Biochemist: What is the target, and where does the binder sit?

Structural biologist: It is a PilZ domain-containing protein from Sphingomonas. A nanobody is modelled against a helix near its C-terminus, neighboring loops and strand residues, and its N-terminal segment. The structures, and every verdict on whether binding strengthens, weakens or holds, are computed rather than measured.

Biochemist: The target sequence is: MSVQPIDAHEQRANLRLTLHAEGRLSEPYAGQHGIELLDISSTGARISTYRRFHTGQTLYLTVDQLRSIKCEVRWSRPGEVGVAFERPLHVAILEHLAAAHRT

The starting nanobody, numbered sequentially rather than by an antibody scheme, is: QVQLVESGGGMVQPGGSLRLSCAASGFTDRNYLMSWVRRAPGKGPEWVSTINGGGDITSYADSVKGRFTISRDNAKNTLYLQMNSLKPEDTALYYCATLSLSDYYGFAHWGQGTQVTVSS

The predicted pose of the binder on its target:
Amino acid sequence: MSVQPIDAHEQRANLRLTLHAEGRLSEPYAGQHGIELLDISSTGARISTYRRFHTGQTLYLTVDQLRSIKCEVRWSRPGEVGVAFERPLHVAILEHLAAAHRT
Amino acid sequence: QVQLVESGGGMVQPGGSLRLSCAASGFTDRNYLMSWVRRAPGKGPEWVSTINGGGDITSYADSVKGRFTISRDNAKNTLYLQMNSLKPEDTALYYCATLSLSDYYGFAHWGQGTQVTVSS
């Protein structure tokens, strides 16, 4: 609603970062699980996990100090899940993650 | 209550320099990013640069890399943007803004902005 002036999709809408960052996935009413973030873009992420999830399931992703990114499962397979974010991540977030994991 | 106040804008000729400041107050921790965002006449907001709470992780839009430097002085709670080699296309209202790393849906707090005009 109030994000239209700050929507930065136009600057780097197709940016996708390959990284191996530790994180957590949270299920409503079911707790948190350790995961590895394999890649991330403004619209979604690919995540390594032993858990299986259902397409359409709501999850919350935490990586570094980025907390509770609301996402929806797009696909799940053994060892891996793909999620879409409810709202696109701002380019500042992606560039921050790129800078934080570039070493 | 978080407050952000920008200053340091002005008129300069192409090739000139300016240093913007943003006085910040009311933060309870450093779990946020601080950013400069600009709005040129007739255009939407454009992200310029971001620095983390510790000051050690910085990033820049391609249009300003190599010309602009973001920094912060945490003892003074002040954010800076050193702008060198200014071009007419850098003309904009520059805002200091925050993005919470804990509860984020875009920039949470904004200053009122400071005008930068680059013209011969």

What does p.Leu101Phe do in CDR3?

Structural biologist: Leu101 rests against target Gln65 and Leu66. Predicted affinity rises, and this mutant becomes the incumbent, the design that further replacements build on. Phenylalanine keeps both partners, and its broader ring probably covers them better.

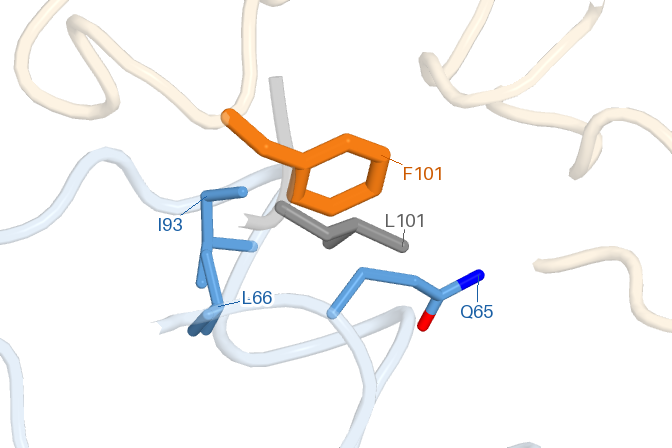
The p.Leu101Phe replacement, old side chain gray and new orange, with target Gln65, Leu66 and Ile93 in blue. Only one of the repeated predictions is pictured each time, with dashes for its possible hydrogen bonds; the text counts only contacts that most of the models share.

Biochemist: And p.Asn52Leu, in CDR2?

Structural biologist: Asn52 only grazes target His96. The mutant scores far below the incumbent. No reliable binding arrangement emerges, so a need for asparagine's polarity is only a guess.

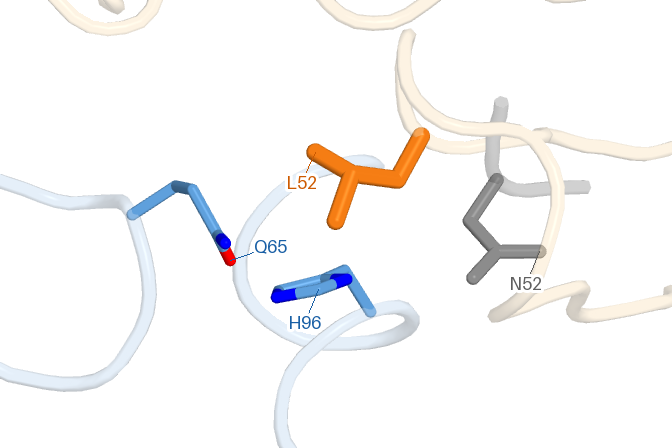
The p.Asn52Leu replacement near target Gln65 and His96.

Biochemist: What about p.Phe107Tyr, in CDR3?

Structural biologist: Phe107 lies against target His90 and Ala92. The replacement is computed to be favorable and is kept. Tyrosine holds His90 and trades Ala92 for target Ile6, perhaps helping to bridge two parts of the site. Binder Leu33 and Leu99 pick up target Ile93 and His90 respectively, and binder Asp62 forms a salt bridge with target Arg12.

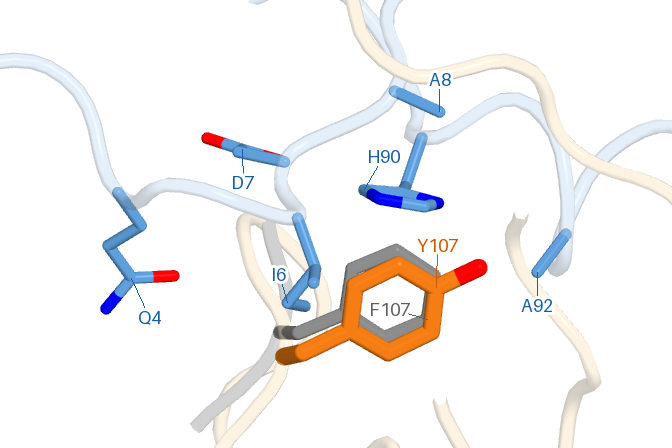
The p.Phe107Tyr replacement among target Ile6, His90 and Ala92.

Biochemist: How does p.Phe101Pro fare?

Structural biologist: In the incumbent, Phe101 reaches target Gln65, Leu66, Ile93 and His96. Predicted affinity falls, so phenylalanine stays. Proline merely brushes target Arg67. Other contacts shift, including a new hydrogen bond from binder Tyr104 to that arginine's backbone, but apparently cannot make up for the missing ring.

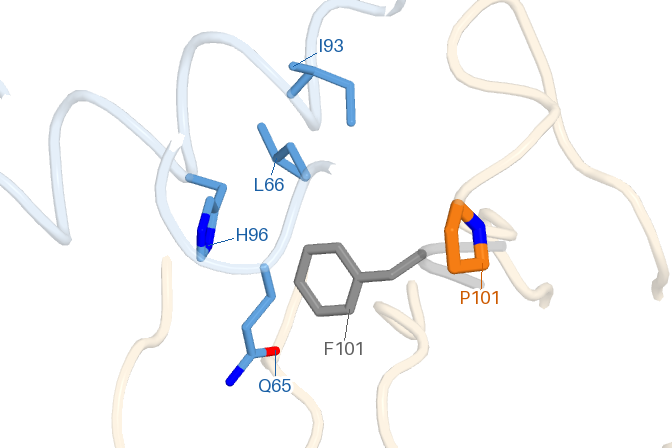
The p.Phe101Pro replacement with target Gln65, Leu66, Ile93 and His96.

Biochemist: What happens with p.Thr50Tyr, in CDR2?

Structural biologist: Thr50 makes glancing contact with target Ala92. This is computed to be strongly unfavorable and is dropped. The complex cannot be modelled with confidence; there may be no room for so large a side chain.

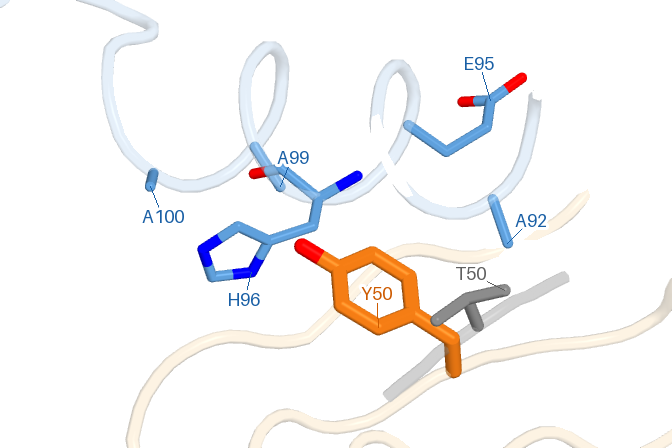
The p.Thr50Tyr replacement beside target Ala92, Glu95 and His96.

Biochemist: And p.Tyr107Lys?

Structural biologist: Tyr107 spans target Ile6 and His90. Predicted affinity falls sharply, and tyrosine is retained. The mutant has no dependable placement on the target. A flexible, charged chain is probably a poor substitute for a ring between those residues.

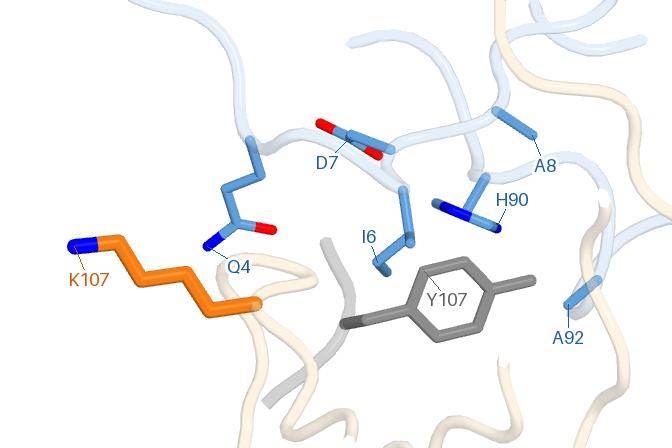
The p.Tyr107Lys mutant laid onto the incumbent's pose, near target Ile6, His90 and Ala92.

Biochemist: What does p.Leu99Ile do in CDR3?

Structural biologist: Binder Leu99 contacts target His90 and Ile93. The mutant scores about level with the incumbent, which stands. Isoleucine meets the same pair, suggesting that either branching pattern fits.

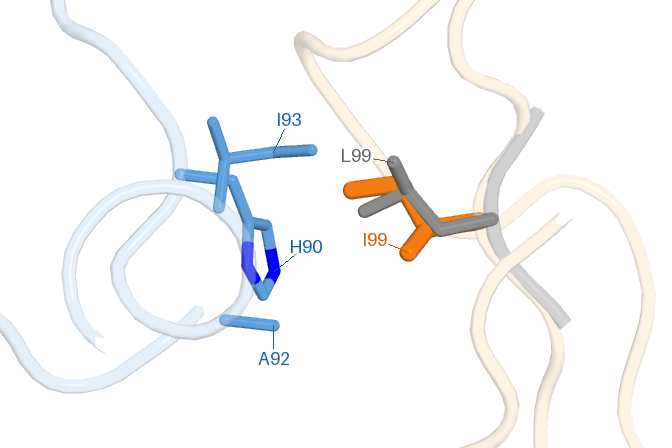
The p.Leu99Ile replacement against target His90, Ala92 and Ile93.

Biochemist: What about p.Phe101Leu, restoring the starting residue?

Structural biologist: The ring covers target Gln65, Leu66, Ile93 and His96. The mutant scores far below the incumbent and is set aside. Leucine keeps only Gln65, and binder Asp62 loses its salt bridge. Together with proline's result, this suggests that the position benefits from a broad aromatic surface.

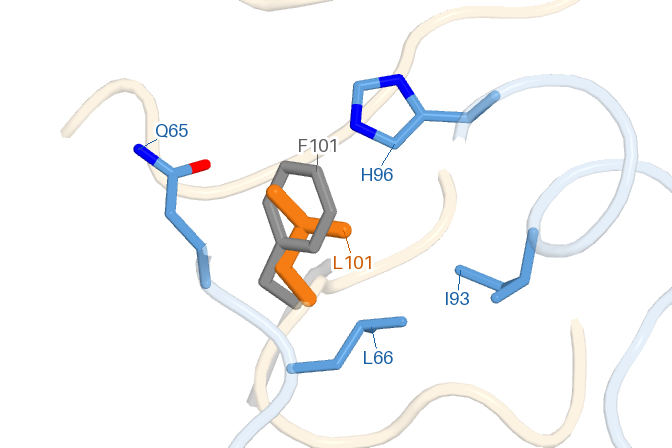
The p.Phe101Leu replacement with target Gln65, Leu66, Ile93 and His96.

Biochemist: In CDR1, how does p.Leu33Val fare?

Structural biologist: Leu33 sits on target Ile93 and His96. Predicted affinity falls steeply, so leucine remains. No trustworthy complex is predicted, though valine may simply be too short to reach the helix.

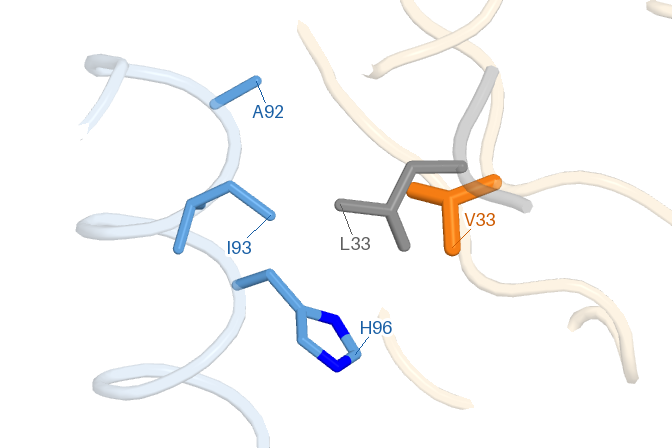
The p.Leu33Val mutant laid onto the incumbent's pose, beside target Ala92, Ile93 and His96.

Biochemist: And p.Leu33Phe?

Structural biologist: It replaces the same leucine on target Ile93 and His96. It is computed to be strongly unfavorable and is also discarded. The ring touches target Leu66 and His96, while binder Phe101 loses target Gln65 and Leu66, and binder Asp62 loses its salt bridge. New hydrogen bonds from binder Tyr104 and Tyr107 do not compensate. The two phenylalanines may compete for space, making leucine the best-sized residue tried at position 33.

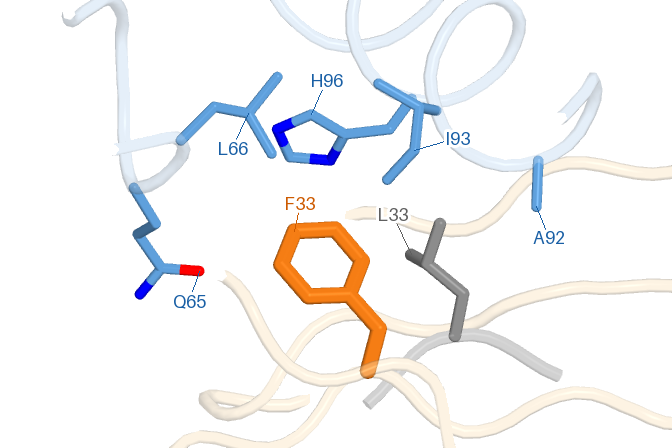
The p.Leu33Phe replacement among target Leu66, Ile93 and His96.

Biochemist: What comes of p.Tyr104Pro, in CDR3?

Structural biologist: Tyr104 nestles against target Leu66, Leu89 and Ile93. The mutant scores above the incumbent and takes its place. Proline keeps those hydrophobic partners and adds a backbone-to-backbone hydrogen bond with target His90. Binder Tyr105 gains target Leu89, although binder Asp62 gives up its salt bridge. Proline restricts backbone motion and may hold the loop in a suitable shape.

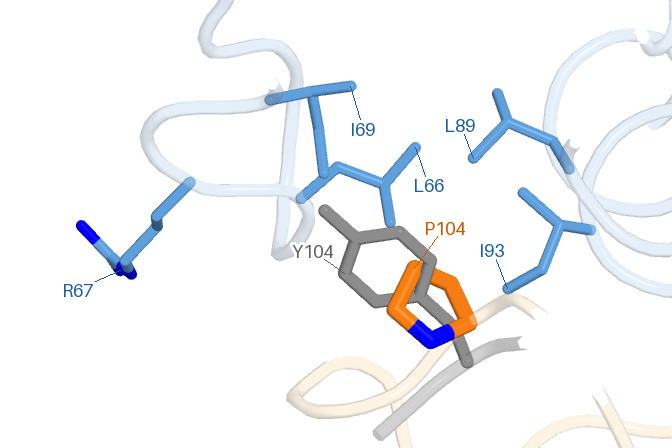
The p.Tyr104Pro replacement with target Leu66, Leu89 and Ile93.

Biochemist: What does p.Leu99Ile do in this new background?

Structural biologist: Binder Leu99 still touches target His90 and Ile93. Predicted affinity is essentially unchanged, and leucine stays. Isoleucine again preserves both contacts, which probably explains the tie. In the binder's framework, Trp47 gains target Ala92 and Trp110 loses target Val3.

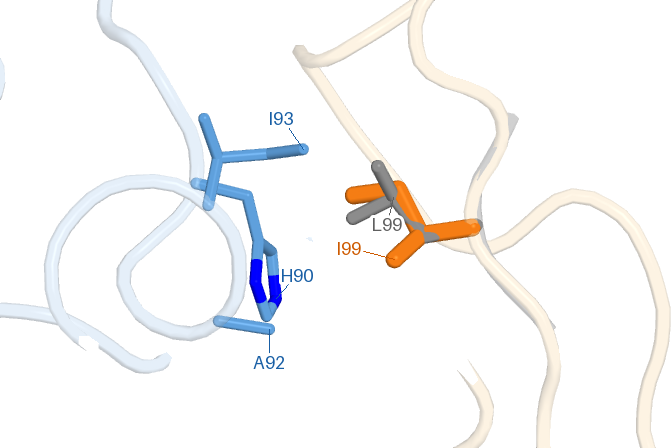
The p.Leu99Ile replacement beside target His90, Ala92 and Ile93.

Biochemist: And p.Gly53Ser, in CDR2?

Structural biologist: Gly53 has no lasting contact with the target. The replacement is computed to be neutral and is not adopted. Serine finds no partner either, so it presumably has little to contribute.

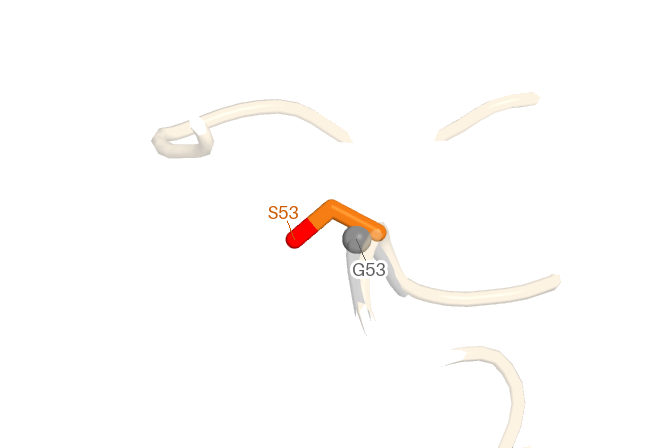
The p.Gly53Ser replacement, with no target residue close enough to draw.

Biochemist: How about p.Ala97Ile, at the base of CDR3?

Structural biologist: Binder Ala97 just skims target Ile6. The mutant scores far below the incumbent and is rejected. Isoleucine touches Ile6 just as lightly, so the contacts do not explain the result. Its bulk might disturb the nanobody's own packing.

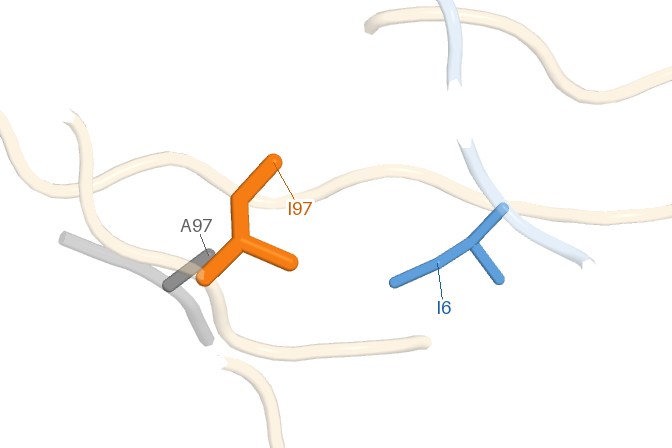
The p.Ala97Ile replacement near target Ile6.

Biochemist: What does p.Gly106Ser do, further along that loop?

Structural biologist: Gly106 lightly brushes target Asp7 and His90. Predicted affinity holds roughly steady, and the incumbent remains. Serine makes the same faint contacts, so its hydroxyl seems to add little. Binder Trp110 loses target Val3 at no evident cost.

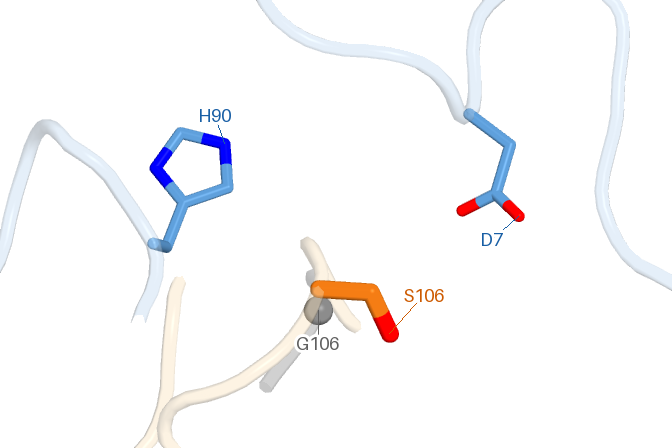
The p.Gly106Ser replacement near target Asp7 and His90.

Biochemist: And p.Asp56Ser, in CDR2?

Structural biologist: Asp56 has no consistent partner on the target. The mutant scores about even with the incumbent and is not kept. Serine has no partner either, suggesting that the charge matters little here. Binder Leu99 shifts from target Ile93 to Ala92, and binder Trp110 lets go of target Val3.

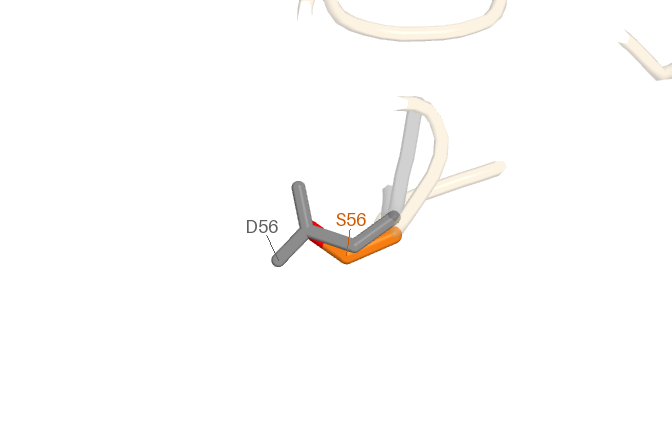
The p.Asp56Ser replacement, with no target residue near enough to show.

Biochemist: Which design is best overall?

Structural biologist: The one carrying p.Leu101Phe, p.Tyr104Pro and p.Phe107Tyr, all in CDR3. It scores far above the start, and its interface is predicted with confidence.

Its sequence is: QVQLVESGGGMVQPGGSLRLSCAASGFTDRNYLMSWVRRAPGKGPEWVSTINGGGDITSYADSVKGRFTISRDNAKNTLYLQMNSLKPEDTALYYCATLSFSDPYGYAHWGQGTQVTVSS

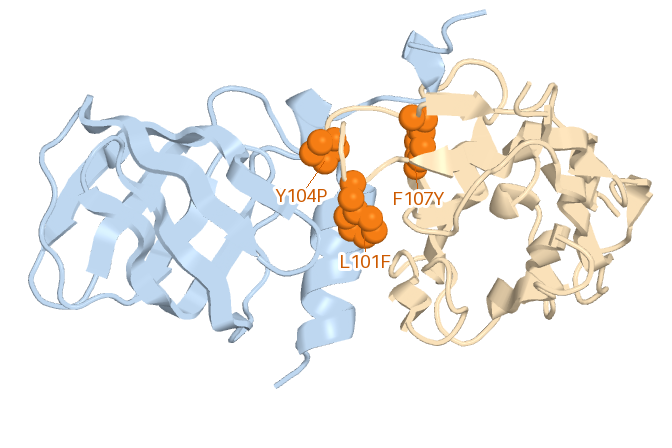
The whole final complex, target pale blue and binder pale orange, with side chains that differ from the start as orange spheres.

Biochemist: So what does this target want from a binder?

Structural biologist: The predictions favor closely fitted hydrophobic and aromatic side chains around target Leu66, His90, Ile93 and His96. On the binder, that means phenylalanine at 101 to reach from target Leu66 to the helix, proline at 104 with its backbone bonded to target His90, and tyrosine at 107 to link that histidine with target Ile6. Binder position 33 favors leucine, while 99 accepts leucine or isoleucine.

Around that core, binder Trp47, Ile57 and Ser59 line the helix, and binder Tyr105 covers the loop before it. Binder Val37, Arg39, Pro45, Tyr95 and Trp110 receive the target's N-terminal segment. None of these is varied, so their preferences remain open.

The predictions disfavor shrinking or enlarging binder Leu33, giving up the aromatic ring at 101, and placing lysine at 107. They also disfavor tyrosine at 50, leucine at 52 and isoleucine at 97, so a light contact need not mean spare room. Serine at binder positions 53, 56 or 106 is tolerated but brings no predicted gain.